User: The target is the biotin carboxyl carrier protein subunit of bacterial acetyl-CoA carboxylase.

Target sequence: MAENINADMAANVWKILVSPGDVVEEDDTLLILEAMKMEIPVTAEDGGKVLEILVAEGESVAPGQPLFSFESE

Starting nanobody, numbered sequentially: QVQLQESGGGLVQAGGSLRLSCAVSGSILLILGTGWYRQAPGKQREFVASISGLGYIDYRDSVKGRFTISRDNAKNTVYLQMNSLKPEDTAVYYCNANLVLDRPRRLEYDYWGQGTQVTVSS

Co-folded model of the target and the binder:
Amino acid sequence: MAENINADMAANVWKILVSPGDVVEEDDTLLILEAMKMEIPVTAEDGGKVLEILVAEGESVAPGQPLFSFESE
Amino acid sequence: QVQLQESGGGLVQAGGSLRLSCAVSGSILLILGTGWYRQAPGKQREFVASISGLGYIDYRDSVKGRFTISRDNAKNTVYLQMNSLKPEDTAVYYCNANLVLDRPRRLEYDYWGQGTQVTVSS
Repeated sequence: MAENINADMAANVWKILVSPGDVVEEDDTLLILEAMKMEIPVTAEDGGKVLEILVAEGESVAPGQPLFSFESE
Repeated sequence: QVQLQESGGGLVQAGGSLRLSCAVSGSILLILGTGWYRQAPGKQREFVASISGLGYIDYRDSVKGRFTISRDNAKNTVYLQMNSLKPEDTAVYYCNANLVLDRPRRLEYDYWGQGTQVTVSS
């Protein structure tokens, strides 16, 4: 079952490092957020597969906003 | 394999200038930040300047207005322009980079160069 990976704070999407269909491992970097002039990596907690990208580079996100959907394997 | 290669050090008279370069090579997906540190004999390594992946710049107070950090993203190279050099600036200068690697995994890593000597004579 797919789960969303969400932003945990207000931020801007600086770089998206994955594409739909990518298989990642635990701790792999998925995207980089920017907040308060800091780069904040968003990493995978578990290995799995990226299903959809729900944000675009340059977009502002709110706490709890889905960034992408993910299927743990 | 990632390598950080410093260059541009040397001997210079007080009041002179040097430009340090640090070329970052390897299978790199993204540079999160780069910077310069220095270490004089008998002293702890100290921060000099940094530039983030987003372009935010910070300097040690004692070098503000004299040193300028810059970056050429096309060459994965960071520079430190050092003007109005003083004998107190004498040290080995180290490049530092925080990177996301392309392979084998997209992990975040912190890398250091081997250093380049800067000597400022009075």

Model: All structures and outcomes here are model predictions, and none has been checked by experiment.

User: What does G53→R do in the binder's CDR2? The starting design has no reliable placement on the target, so the glycine has no known partners.

Model: It scores below the parent and is dropped. This variant cannot be placed reliably either, so contacts offer no explanation.

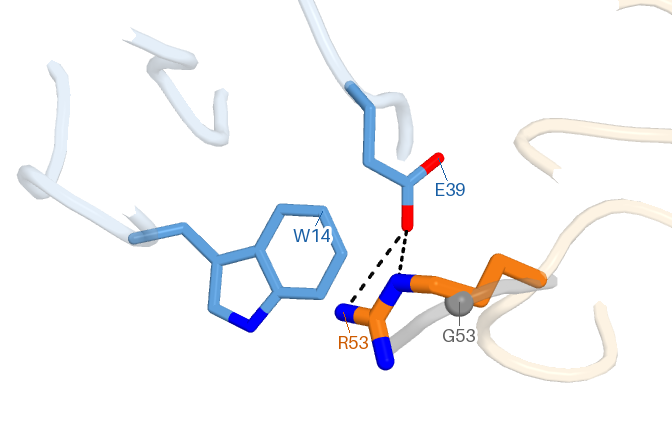
G53→R near target W14 and E39, with the old side chain gray, the new one orange and target residues blue. Throughout, dashed lines are the polar contacts of just the one model drawn; only those that persist from model to model count as bonds in the text.

User: What about L29→R/S52→G/V100→I, one mutation in each CDR, again with no established contacts?

Model: The variant ranks about level with the parent, which stays. Its position on the target remains uncertain.

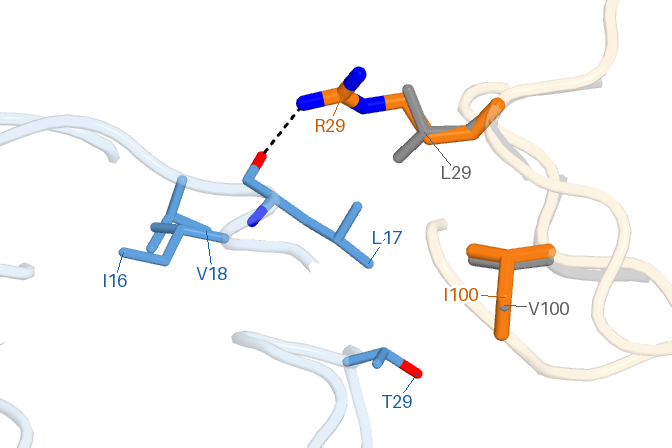
L29→R and V100→I near target I16, L17, V18 and T29.

User: And Y56→E, replacing a CDR2 ring whose partners are unknown?

Model: The score hardly moves. Adding the acid yields no dependable binding mode, and it is not kept.

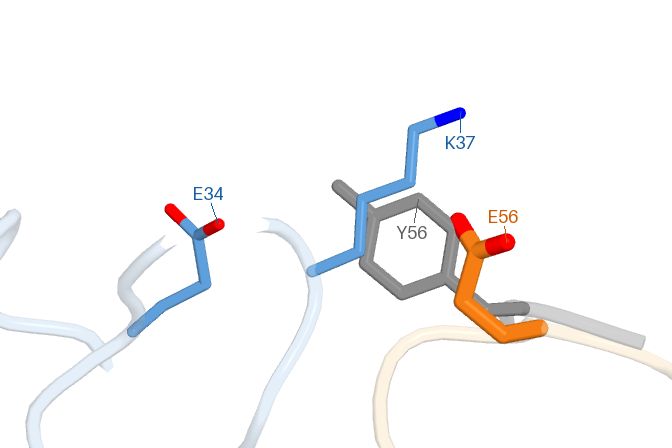
Y56→E near target E34 and K37.

User: L30→Q makes a CDR1 leucine polar, also without known contacts. How does it fare?

Model: About the same as the parent, which is retained. With docking still unresolved, this says little about what the position needs.

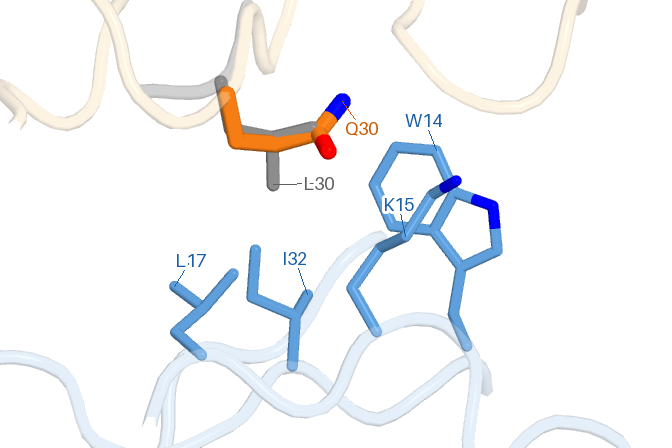
L30→Q near target W14, K15, L17 and I32.

User: Does L29→Y, on the equally unplaced leucine next door, change anything?

Model: The ranking is essentially unchanged. The aromatic ring does not settle the binder onto the target, so the leucine stays.

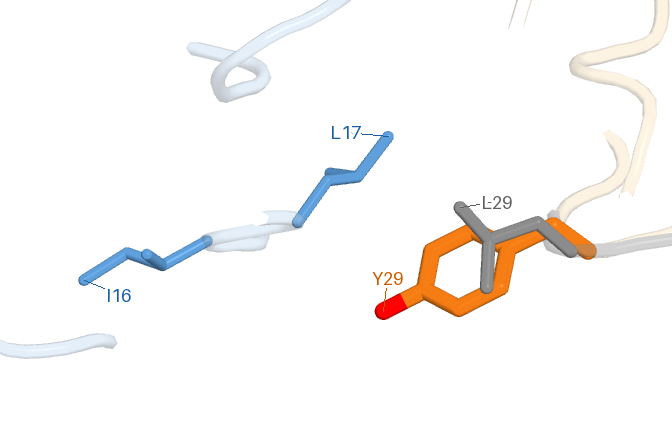
L29→Y near target I16 and L17.

User: What happens with G33→R, at a CDR1 glycine with no assigned partner?

Model: It scores far above the parent and takes its place. The complex is now predicted with confidence, and R33 forms a salt bridge with target E39. A long, positive side chain probably anchors the binder on this acidic surface. Location seems to matter, since the variants with arginine at 53 or 29 gave no such gain.

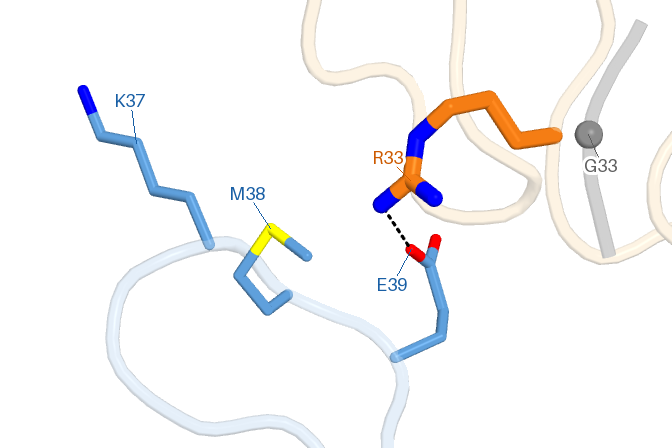
G33→R near target K37, M38 and E39.

User: In this parent, Y56 hydrogen-bonds to target E34 and rests against E34 and K37. What does Y56→F do?

Model: It ranks level with the parent, so tyrosine stays. Phenylalanine loses the hydrogen bond but still lies against both residues, suggesting that the hydroxyl adds little.

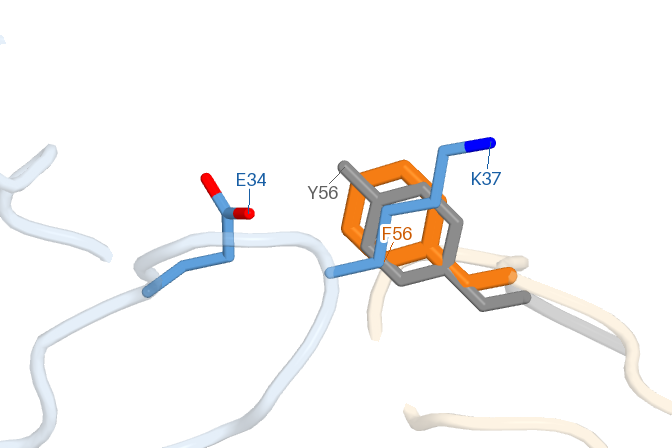
Y56→F near target E34 and K37.

User: How about I31→L/L32→M/V100→K? Binder I31 grazes target W14, binder L32 sits against target I32, and V100 in CDR3 meets target T29.

Model: This ranks far lower and is discarded. The binder no longer has a reliable placement. Reshaping the nonpolar CDR1 contacts or putting a charge where valine sat could be responsible, but the mutations cannot be separated.

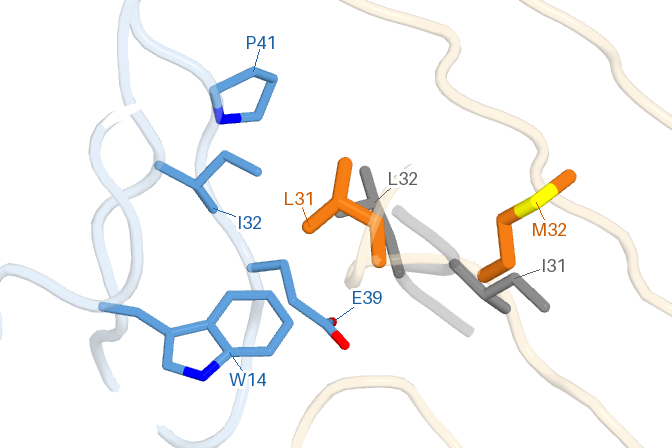
I31→L and L32→M near target W14, I32, E39 and P41.

User: And S52→K/L54→D/Y56→W in CDR2? S52 hydrogen-bonds to target E39, L54 leans on target W14 and E34, and Y56 touches target E34 and K37.

Model: The variant scores far below the parent, which stands, and its docking becomes uncertain. Aspartate might be repelled by E34, while lysine or tryptophan might crowd the interface. No one mutation can be blamed.

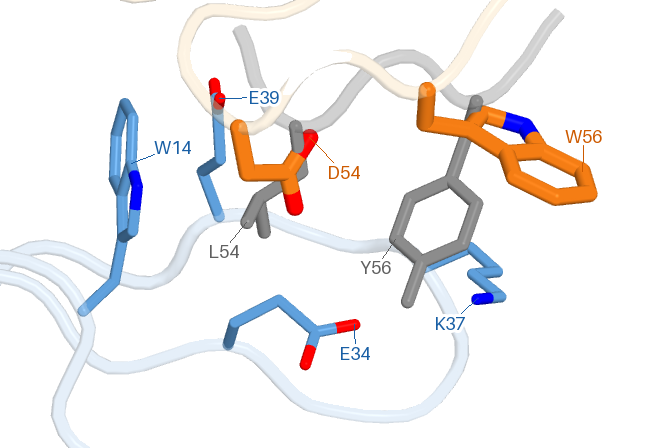
L54→D and Y56→W near target W14, E34, K37 and E39.

User: What does L30→Q do on the current parent, where the leucine lies against target W14 and K15?

Model: Here it ranks lower, so leucine remains. Glutamine keeps both neighbors and reaches target I32, while binder E108 loses touch with target P41. An amide probably suits this largely nonpolar patch less well, a cost that may have been hidden while the binder had no settled position.

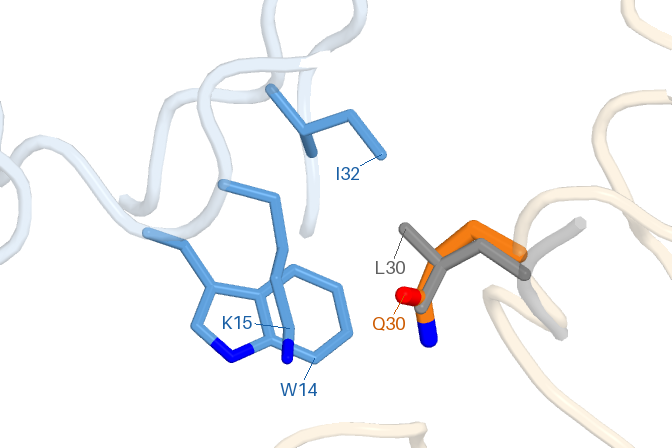
L30→Q near target W14, K15 and I32.

User: In CDR3, E108 rests on target P41. What comes of E108→T?

Model: It scores above the parent and is carried forward. T108 still touches P41 and hydrogen-bonds to target T29 through both backbone and side chain. Binder V100 gains contact with target L17, though the G53 backbone loses a hydrogen bond to target E39. The bonds to T29 likely help, as may removing a negative charge near an acidic target.

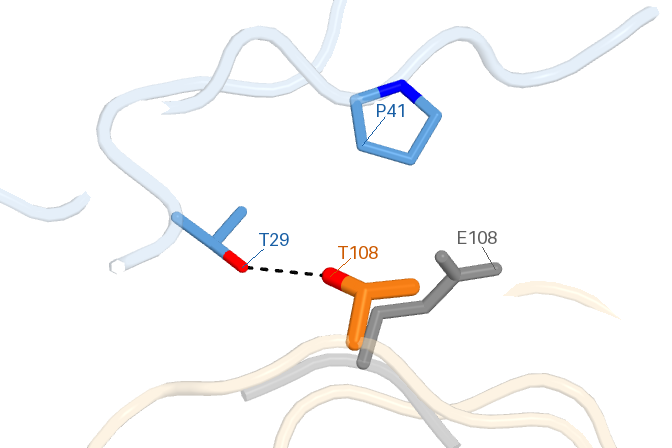
E108→T near target T29 and P41.

User: Its neighbor L107 lies against target D27. How does L107→K compare?

Model: It ranks lower and is set aside. Lysine touches D27 without forming a salt bridge, while binder L32 loses contact with target E39 and T108 with target P41. In this setting, the charge seems to find no partner to offset those losses.

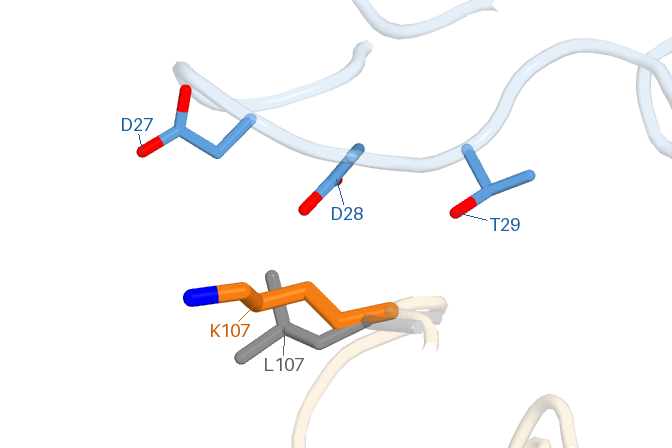
L107→K near target D27, D28 and T29.

User: What about R106→K? The arginine hydrogen-bonds to the backbone of target L17, and its own backbone bonds to target T29.

Model: This variant ranks higher and becomes the parent. Lysine makes the same hydrogen bonds, so the contacts do not explain the gain.

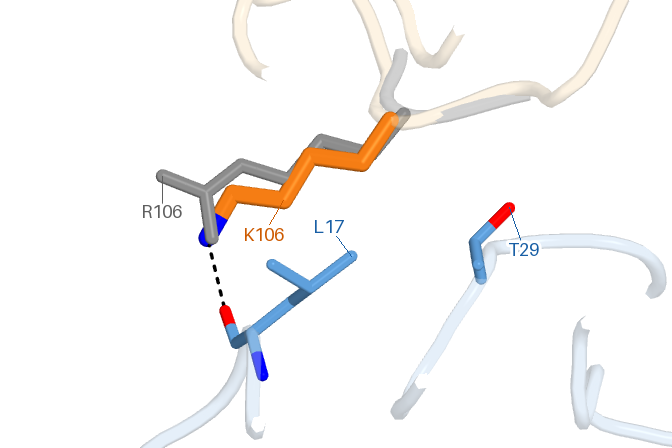
R106→K near target L17 and T29.

User: And L101→E/K106→L/L107→K, all in CDR3? L101 has no lasting target contact, K106 bonds to target L17 and T29, and L107 touches target D27.

Model: Together they score above the parent, and all are kept. E101 has no stable target partner either. L106 gives up the bond to L17 but keeps its backbone bonds to T29 and settles against target D28. K107 still touches D27 and now forms salt bridges with target E25 and D28.

Elsewhere, binder R103 bonds to the L17 backbone and pairs with target D22, while binder R105 loses its hold on target E25 and E26. The loop appears to redistribute its positive charges among the target's acids. Since L107→K alone ranked lower on an earlier parent, its value probably depends on its neighbors, and no single mutation earns the credit.

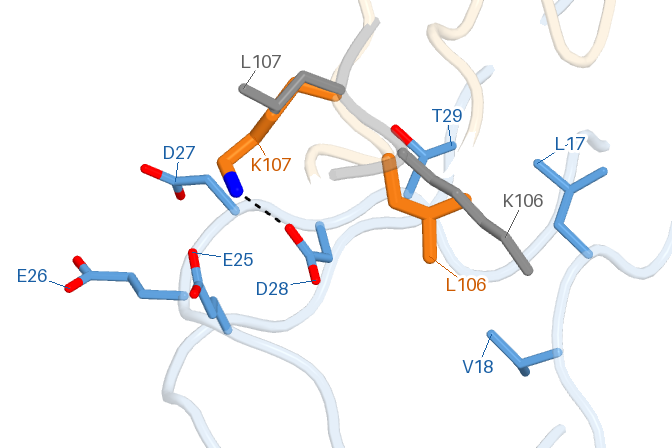
K106→L and L107→K near target L17, V18, E25, E26, D27, D28 and T29.

User: Back in CDR1, binder L32 touches target I32 and E39. What does L32→F do?

Model: It scores far below the parent, so leucine stays. The ring keeps those contacts and adds target W14 and P41. Binder L30 also reaches target I32, and K107 bonds to the backbone of target E26. Despite the extra contacts, the ring may be too bulky for this spot and strain the surrounding fit.

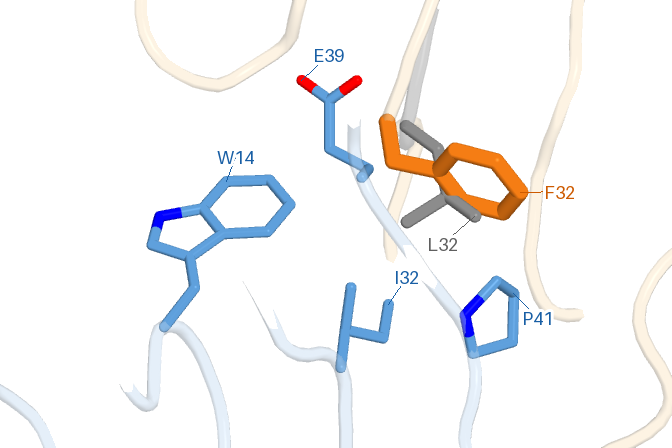
L32→F near target W14, I32, E39 and P41.

User: How does L54→Q/Y56→F fare? L54 rests on target W14 and E34, while Y56 lies against target E34 and K37 and hydrogen-bonds to E34.

Model: The pair ranks higher and is adopted. Both residues keep their neighbors, although the hydrogen bond goes. Y56→F alone made no difference earlier, which hints that glutamine helps, perhaps as a polar but uncharged neighbor for E34. It was never tried alone, so that remains an inference.

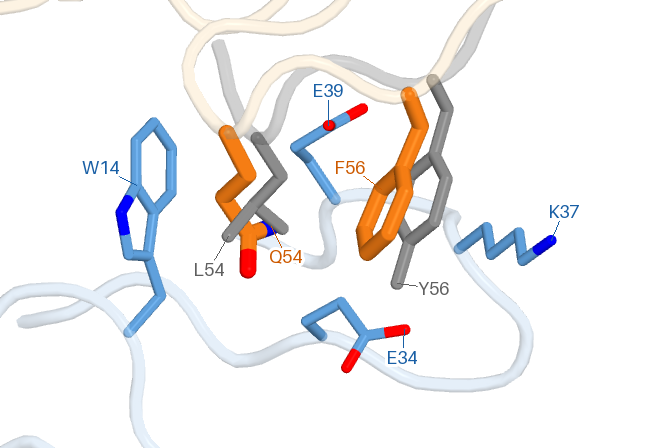
L54→Q and Y56→F near target W14, E34, K37 and E39.

User: Which design is best overall?

Model: The one just adopted, carrying G33→R/L54→Q/Y56→F/L101→E/R106→L/L107→K/E108→T. It ranks far higher than the start, with a confidently predicted interface.

Final sequence: QVQLQESGGGLVQAGGSLRLSCAVSGSILLILRTGWYRQAPGKQREFVASISGQGFIDYRDSVKGRFTISRDNAKNTVYLQMNSLKPEDTAVYYCNANLVEDRPRLKTYDYWGQGTQVTVSS

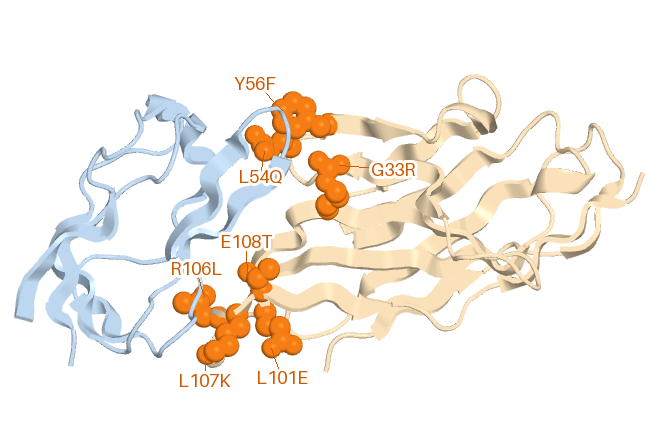
The whole final complex, with the target pale blue, the binder pale orange and side chains that differ from the start as orange spheres.

User: What does this target want from a binder?

Model: Above all, the predictions favor arginine at binder position 33. It pairs with target E39 and, in the final model, bonds to the backbone of target K37, while binder S52 also bonds to E39. Nearby, they favor leucines at 30 and 32, against target W14 and I32 respectively. Position 54 takes glutamine beside target W14 and E34, and 56 accepts tyrosine or phenylalanine against target E34 and K37.

In CDR3, they favor threonine at 108 and the backbone of 106 bonding to target T29, with V100 resting on target L17 and T29. Positive side chains at 103 and 107 suit target D22, E25 and D28, provided the surrounding loop lets them form salt bridges.

The predictions argue against phenylalanine at 32, glutamine at 30, glutamate at 108 and lysine added alone at 107, as well as the combinations I31→L/L32→M/V100→K and S52→K/L54→D/Y56→W. Extra contacts or positive charge do not by themselves improve predicted binding.